# Designing an antibody against the BEN domain of vaccinia OPG067

Our target is the BEN domain of protein OPG067 from vaccinia virus. The binding site is mostly helical, with a hydrophobic patch beside a stretch of acidic and basic residues. Every structure and binding outcome here is computed, and none is measured.

The target sequence: EEDTLFIKQMVEQCVTSQELVEKVLKILFRDLFKSGEYKAYRYDDDVENGFIGLDTLKLNIVHDIVEPCMPVRRPVAKILCKEMVNKYFENPLHII

The starting antibody Fv: VH: QITLKESGPTLVKPTQTLTLTCTFSGFSSLQQFLPSSWIRQPPGKALEWLASIDWLDKNYYNPSLKSRLTVTKDTSKNQVVLTMTNMDPVDTATYYCARRQYGAFGYWGQGTLVTVSS VL: DIQMTQSPSSLSTSVGDRVTITCRASQDIYKELAWYQQKPGKAPKLLIYDASKLLSGVASRFSGSGSGTDFTFTISSLQPEDVATYFCQQNADRLYTFGQGTKLEIK

Computed backbone of the complex, before any changes:
Amino acid sequence: EEDTLFIKQMVEQCVTSQELVEKVLKILFRDLFKSGEYKAYRYDDDVENGFIGLDTLKLNIVHDIVEPCMPVRRPVAKILCKEMVNKYFENPLHII
Amino acid sequence: QITLKESGPTLVKPTQTLTLTCTFSGFSSLQQFLPSSWIRQPPGKALEWLASIDWLDKNYYNPSLKSRLTVTKDTSKNQVVLTMTNMDPVDTATYYCARRQYGAFGYWGQGTLVTVSS
Amino acid sequence: DIQMTQSPSSLSTSVGDRVTITCRASQDIYKELAWYQQKPGKAPKLLIYDASKLLSGVASRFSGSGSGTDFTFTISSLQPEDVATYFCQQNADRLYTFGQGTKLEIK
């Protein structure tokens, strides 16, 4: 499908795991980014800082898609992926 | 709805090669990137993971069986194929295909019993 | 290879009792552990992932805990429909291994 083809093209162009995470997030959380609501969300719930945790089902899809591109064991891959998710939600780069 | 179905022979003779096909449907476009796996279970015994294939076509094999296993996929047909060589009566088991969910095996086929007998 | 040792191998107890099953990993697997329920003639059903997180639709009487090498699966109040074999499985690497299973029966 369109999203599937797009992700394959990104990998074929030797994009980084960060770039792959960002593209998958943009697809999975499309409505949050379109509405601007993404600003209230992070990987985990964080009542102290006022953040709502992202949907766990979608986050696990991100992990399973990106993990093959990371040459590390799963616990480390999960930590790195979480950092990439939060980095993107904190300051999403513009994509035309 | 999400489904996985194993197909292939139910009776195999010793030394023959087993080929099983898993056909899956009902997954979303992004869920089609989830890894597929083969797991077997001898009657009354523990589950044993055999092989996995990811969307980058990277294969992972159970080290104790690696020389006998090949996993491939056909994305256009939504199929994953397991080949296991030199079958022996101890390989009699129910063979399952599965797909990843939550880093574990959340989606399972119904399984197919393969009997290895003269 | 990461070995998973599960105990007990079988357990017989009464409806309403608390059930505890343990699983030990031969090396640190962090929280990368899943629990499955399997009824005769059926494929396994994933109940718990990441050691303690329940899948949607799984009864709240099921729980899991632990990290590192020692993990526990608990049924707070055993129900008749919980008669099954339960398996743990590590997913810390791409070479998955299962515990040998615990067969749960009602007296």

Numbering is sequential along each chain and follows no antibody scheme. Binder residues are marked VH or VL, and unmarked residues are the target's.

At the start, VH L30, VH F33 and VH W55 cover the hydrophobic patch around I7 and I65. VH R100 forms salt bridges with D64 and E67, while VL E32 pairs with R74 and K78. Each candidate is built from the best design so far, the incumbent, and judged against it.

## The VH loops on the hydrophobic patch

Is it neutral for binding to change L to Y at VH position 30 and F to L at VH position 33? No, it is predicted to be slightly detrimental, so the starting design stays.

The tyrosine keeps I27 and L28, trades I65 for I7, and hydrogen bonds to D3 and R30. The leucine keeps I7 and I65 but trades T4 for K8. Elsewhere, VL R94 loses its salt bridge with E67. New hydrogen bonds apparently need not repay the rearrangement that accompanies them.

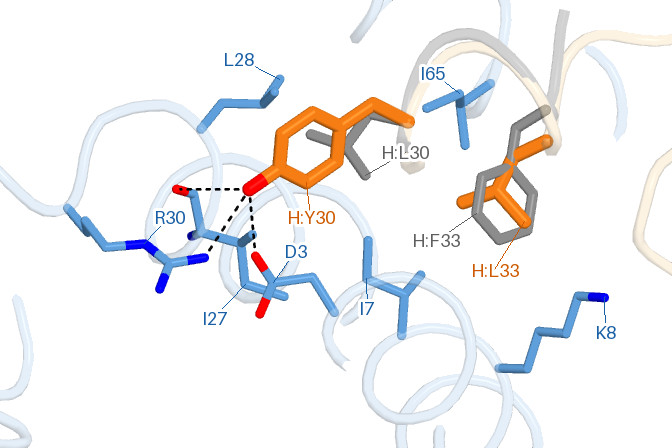
L to Y at VH position 30 and F to L at VH position 33 (old side chains gray, new orange), with target residues in blue, including D3, I7, R30 and I65. Only one of the repeated predictions is pictured each time, with dashes for its possible hydrogen bonds; some don't hold up in repeat predictions, and the text doesn't count them.

What does L to F at VH position 56 do to affinity? It raises the predicted affinity, and this candidate becomes the incumbent.

The leucine lies against V11, P68 and C69, whereas the phenylalanine keeps C69 and reaches T16 and L20. The larger ring plausibly covers nonpolar surface that leucine misses in this pose. VH P35 and VH Y60 also pick up contact with P68.

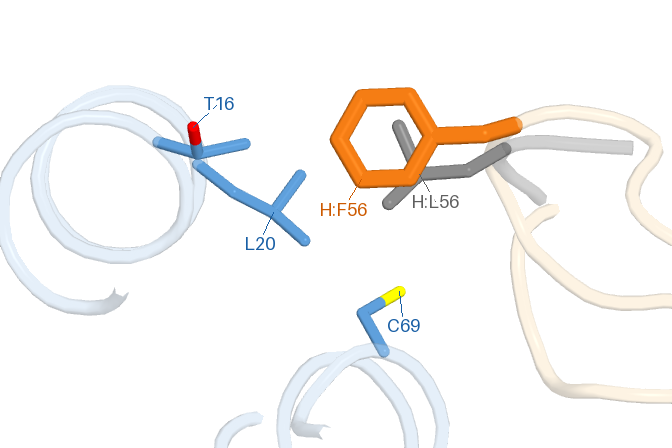
L to F at VH position 56 beside T16, L20 and C69, with the old binder laid onto the new pose.

Do L to S at VH position 34 and Y to D at VH position 60 make a weaker binder? Yes, it is predicted to be weaker, and we keep neither.

VH L34 rests against D64, but serine only grazes D64 and I65. VH Y60 hydrogen bonds to the backbone of P68, while aspartate finds no lasting partner. This pair alone cannot tell us which loss matters.

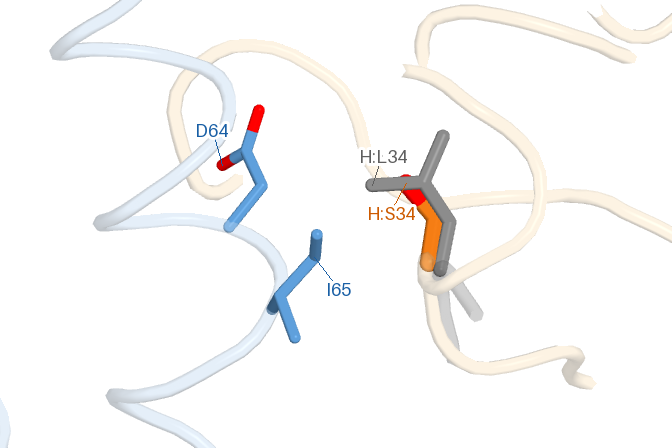
L to S at VH position 34, near D64 and I65.

Are Q to L at VH position 32 and P to L at VH position 35 neutral together? No, they are slightly beneficial in the prediction, and both enter the incumbent.

Neither residue at VH position 32 holds a steady target contact, and both at VH position 35 sit against P68. Removing a proline may relax the backbone, but the contacts do not explain the gain.

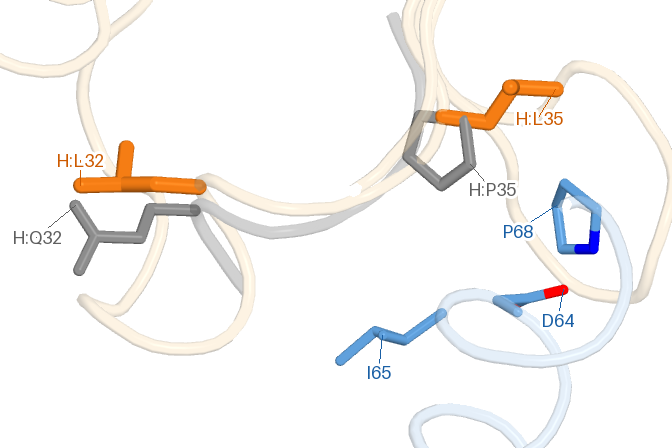
P to L at VH position 35 and Q to L at VH position 32, with D64, I65 and P68.

## The surface from D64 to C69

What happens to affinity with D to Y at VH position 54 and A to Q at VL position 92? Nothing meaningful; computed affinity holds steady, and the incumbent stays.

The tyrosine extends the aspartate's contact with C69 to I65 and P68. The glutamine preserves the backbone hydrogen bond with R74, bonds to R73 and touches P75. However, VH W55 leaves L20 and I65, so gains and losses may cancel.

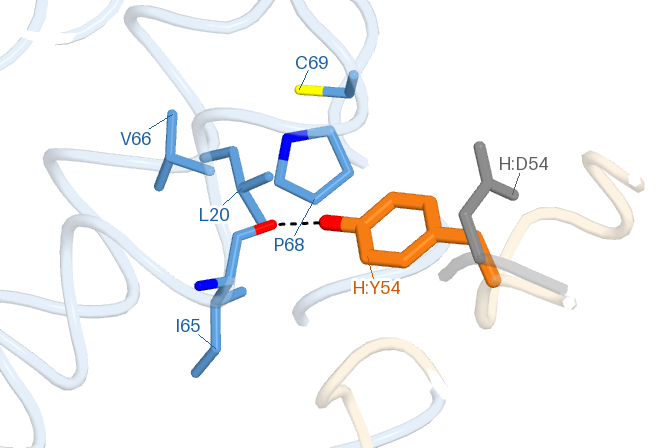
D to Y at VH position 54, among L20, I65, V66, P68 and C69.

Does L to S at VH position 34, by itself, weaken the binder? Yes, predicted binding is weaker, and the candidate is set aside.

The packing against D64 dwindles to a light touch, and VH L30 loses V24. Here we can assign the cost to a single substitution. With these particular neighbours, leucine's bulk probably helps seat the loop.

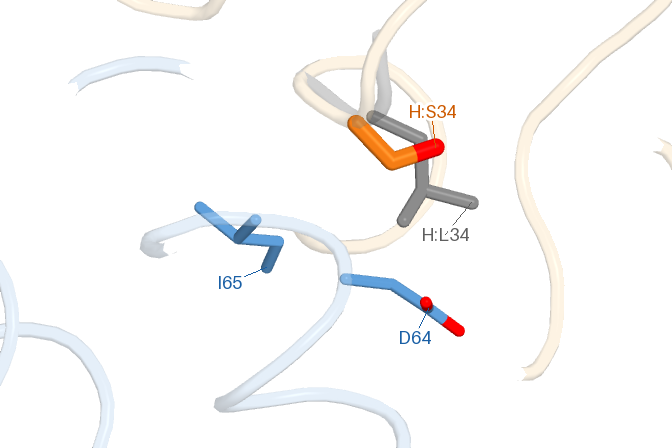
L to S at VH position 34, beside D64 and I65.

Is F to I at VH position 56, with L to Q at VL position 55, a neutral change? No, it is modelled as detrimental, and the incumbent stands.

The isoleucine meets V11 in place of the ring's T16, L20 and C69. VL position 55 has no stable contact before or after. The visible change is at VH position 56, though an indirect effect from VL remains possible.

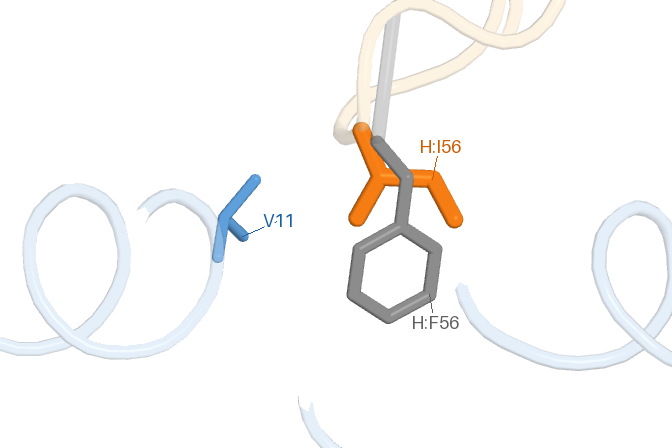
F to I at VH position 56, next to V11.

How does affinity respond to L to V at VH position 30 and Y to K at VH position 102? It is predicted to stay about level, so neither is carried forward.

Valine loses I65 but retains V24, I27 and L28. Lysine, like tyrosine, lies against N60 and bonds to D64 through its backbone. A backbone bond needs no particular side chain, which may explain some of this tolerance.

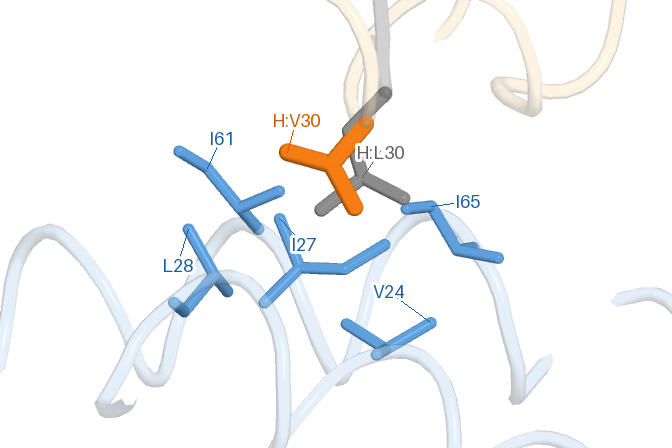
L to V at VH position 30, with V24, I27, L28, I61 and I65.

Do L to R at VH position 34 and R to M at VL position 94 weaken binding? Probably, though the prediction leaves some doubt, and the incumbent remains.

The new arginine turns packing against D64 into a salt bridge. Methionine touches P68, but its side chain cannot donate the hydrogen bonds that VL R94 gives to the backbone of P68 and M70. The added charge pair may not cover that loss.

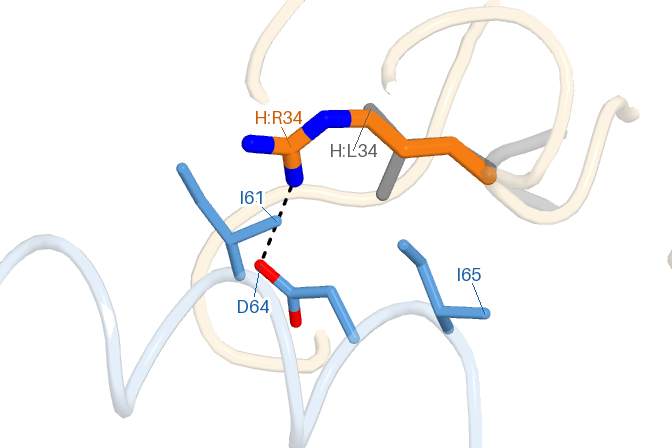
L to R at VH position 34, near I61, D64 and I65.

Is it neutral to combine L to S at VH position 34 with D to S at VH position 54? No, the predicted harm is large, and we drop both.

Contacts with D64 and C69, respectively, become glancing, and VH W55 loses L20 and I65. The fall exceeds that for VH S34 alone, suggesting that a shorter side chain at VH position 54 adds a cost.

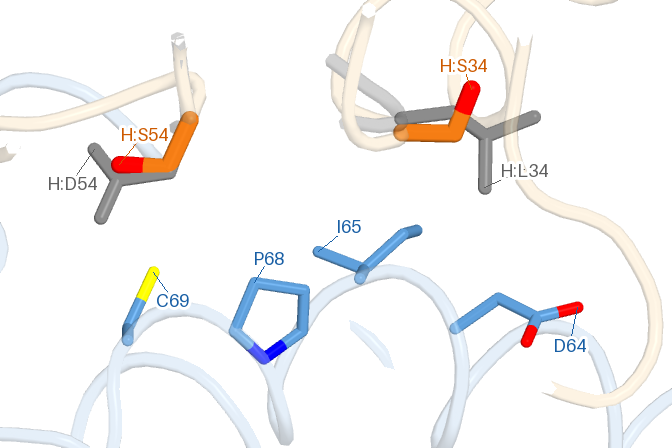
L to S at VH position 34 and D to S at VH position 54, with D64, I65, P68 and C69.

## The CDR1 loops and the edges of the site

What do L to S at VH position 34 and Y to D at VL position 30 do to affinity? They lower the predicted affinity sharply, and the incumbent is unchanged.

Serine again hardly reaches D64. Aspartate still touches P75, but a small charged group is usually a poorer partner for proline than an aromatic ring is. That could explain why this pair fares worse than VH S34 alone.

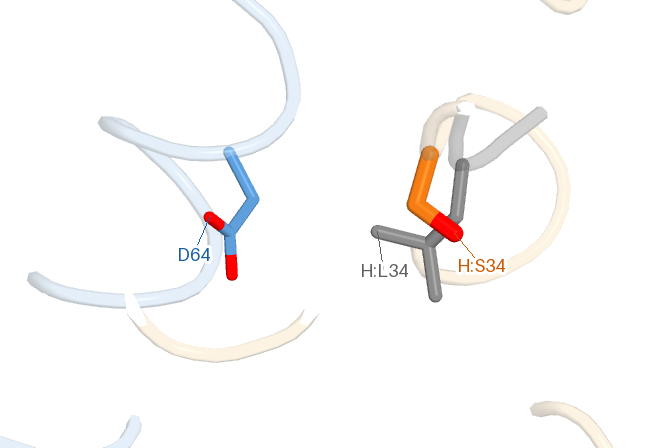
L to S at VH position 34, shown with D64.

Does Q to W at VH position 31 make a weaker binder? Yes, weaker by prediction, so the glutamine stays.

The glutamine only brushes I61, and tryptophan settles on nothing. Nearby, VH L30 loses V24 and L28, VH L34 loses D64, and VH F33 picks up L20 and K23. The bulky ring seems to disturb its loop without adding any grip itself.

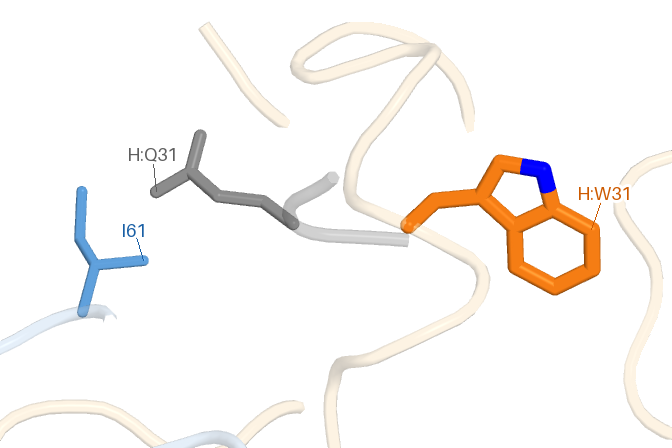
Q to W at VH position 31, near I61.

Are L to V at VH position 35 and R to I at VL position 94 neutral for binding? No, they are predicted to be severely detrimental, and neither is kept.

In the incumbent, VH L35 rests on P68 and VL R94 bonds to the backbone of P68 and M70. Isoleucine's side chain cannot make such bonds. The candidate has no reliable modelled placement, however, so any structural explanation is a guess.

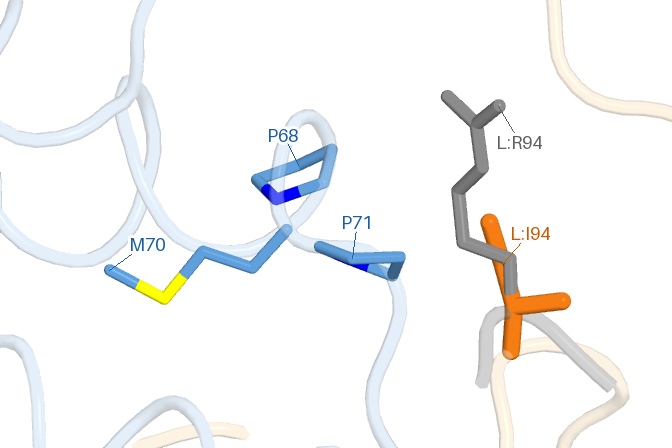
R to I at VL position 94, with P68, M70 and P71.

Where does affinity go with L to P at VH position 35 and Y to D at VL position 30? Computed affinity goes down, and the incumbent holds.

The two positions still touch P68 and P75, respectively, so their contacts explain little. The result does agree with the earlier hints favoring VH L35 and VL Y30.

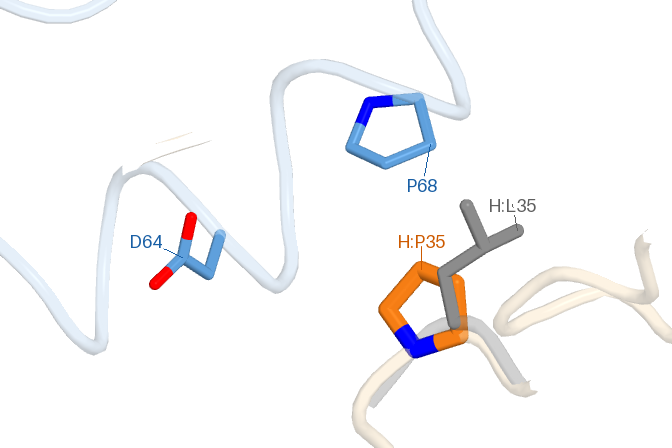
L to P at VH position 35, beside D64 and P68.

## VH CDR2, the CDR3 loops and their neighbours

Does Y to D at VH position 60 weaken the binder on its own? No, predicted binding is essentially unchanged, and we retain the incumbent.

The hydrogen bond to the backbone of P68 disappears, while VH S29 gains bonds to E2 and T4. The tyrosine's bond appears dispensable, which points to VH S34 as the main cost when the two substitutions come together.

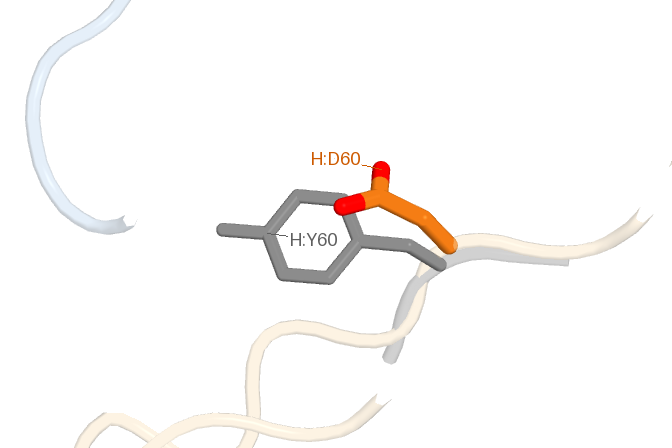
Y to D at VH position 60, with no target residue close enough to draw.

Is F to I at VH position 56, together with Q to H at VH position 101, neutral? No, it is strongly detrimental in the prediction, and we discard it.

Where glutamine scarcely meets D64, histidine hydrogen bonds to it and lies against L57, N60 and I61. Meanwhile, isoleucine exchanges T16, L20 and C69 for P68, which VH L35 loses. Added contact in one loop may come at another's expense.

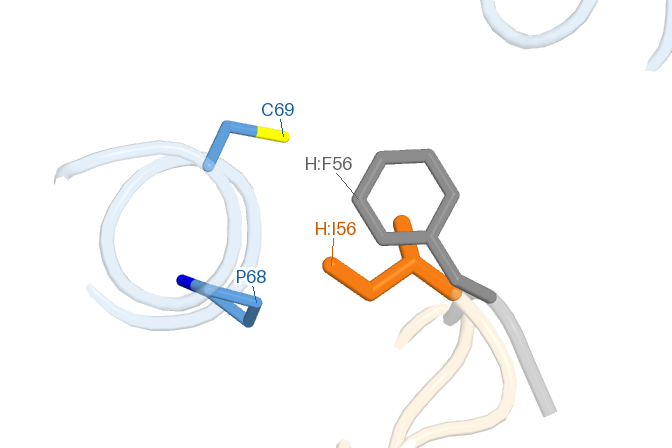
F to I at VH position 56, near P68 and C69.

What do Q to D at VH position 31 and F to I at VH position 56 do to affinity? They lower the modelled affinity greatly, so the incumbent stays.

Aspartate loses the glutamine's faint touch on I61, and isoleucine sits on P68 and C69 without reaching T16 or L20. VH L30 also leaves V24 and I27. Both loops may be seated less well, but we cannot divide the blame.

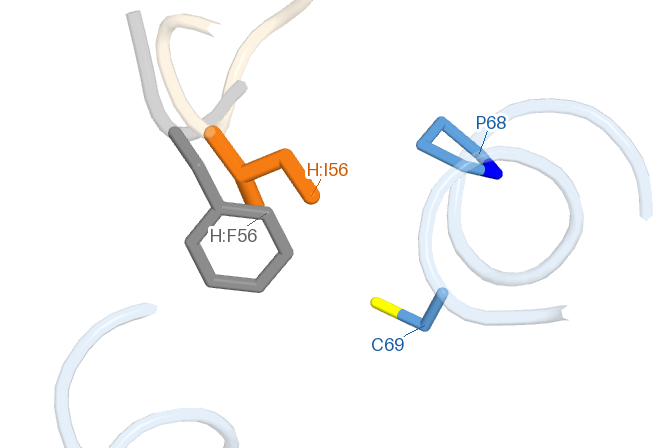
F to I at VH position 56, shown with P68 and C69.

Do L to S at VH position 34 and F to I at VH position 56 make a weaker binder? No, it is predicted to be slightly stronger, and it becomes the incumbent.

As before, serine only skims D64, and isoleucine trades T16, L20 and C69 for P68. VH L30 moves from V24, I27 and L28 to I61, while VH F33 gains I65 and VH D54 gains P68. Every earlier candidate with either substitution loses ground. Perhaps shrinking both side chains lets the loops settle together in a way that shrinking one does not.

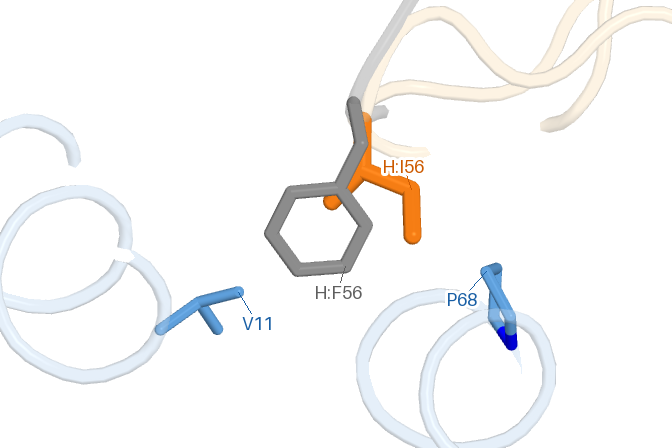
F to I at VH position 56, with V11 and P68.

Are R to W at VH position 100 and N to Y at VL position 91 a neutral pair? No, predicted binding is far worse, and both are rejected.

Tryptophan lies against R74 and removes a positive charge from beside it, but forfeits the salt bridges with D64 and E67. The tyrosine, like the asparagine, makes only marginal contact, and VL E32 loses its salt bridge with R74. Broken charge pairing is the likeliest cause, although neither substitution is tested alone.

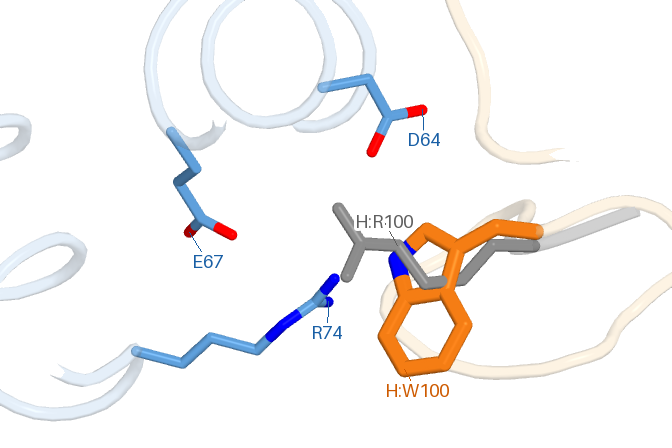
R to W at VH position 100, among D64, E67 and R74.

## The whole interface

The best design overall carries Q to L at position 32, L to S at position 34, P to L at position 35 and L to I at position 56, all in VH. It is predicted to bind far better than the starting design, and its interface is modelled with confidence.

Its sequence: VH: QITLKESGPTLVKPTQTLTLTCTFSGFSSLQLFSLSSWIRQPPGKALEWLASIDWIDKNYYNPSLKSRLTVTKDTSKNQVVLTMTNMDPVDTATYYCARRQYGAFGYWGQGTLVTVSS VL: DIQMTQSPSSLSTSVGDRVTITCRASQDIYKELAWYQQKPGKAPKLLIYDASKLLSGVASRFSGSGSGTDFTFTISSLQPEDVATYFCQQNADRLYTFGQGTKLEIK

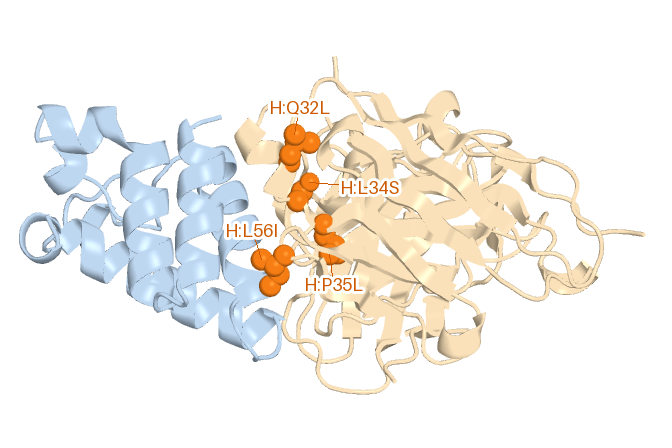
The final complex, with the target pale blue, the binder pale orange and side chains that differ from the start as orange spheres.

So what does this target want from a binder? On the hydrophobic patch, the predictions favor large nonpolar side chains: VH F33 and VH W55 over I7 and I65, with an aliphatic residue at VH position 30 alongside. VH D54 and VH I56 cover P68, and an aromatic ring at VL position 30 appears to suit P75.

On the charged stretch, they favor complementary charges. VH R100 pairs with D64 and E67, VL E32 with R74 and K78, and VL D50 with K78. VL R94 pairs with E67 and donates hydrogen bonds to the nearby target backbone.

The predictions argue against nonpolar replacements for either arginine, aspartate at VL position 30 and serine at VH position 54, though that evidence comes from paired substitutions. Tryptophan at VH position 31 is unfavorable even alone. Finally, they favor choosing VH positions 34 and 56 together: leucine with phenylalanine does well, serine with isoleucine does slightly better, and candidates that shrink only one of the two fall behind.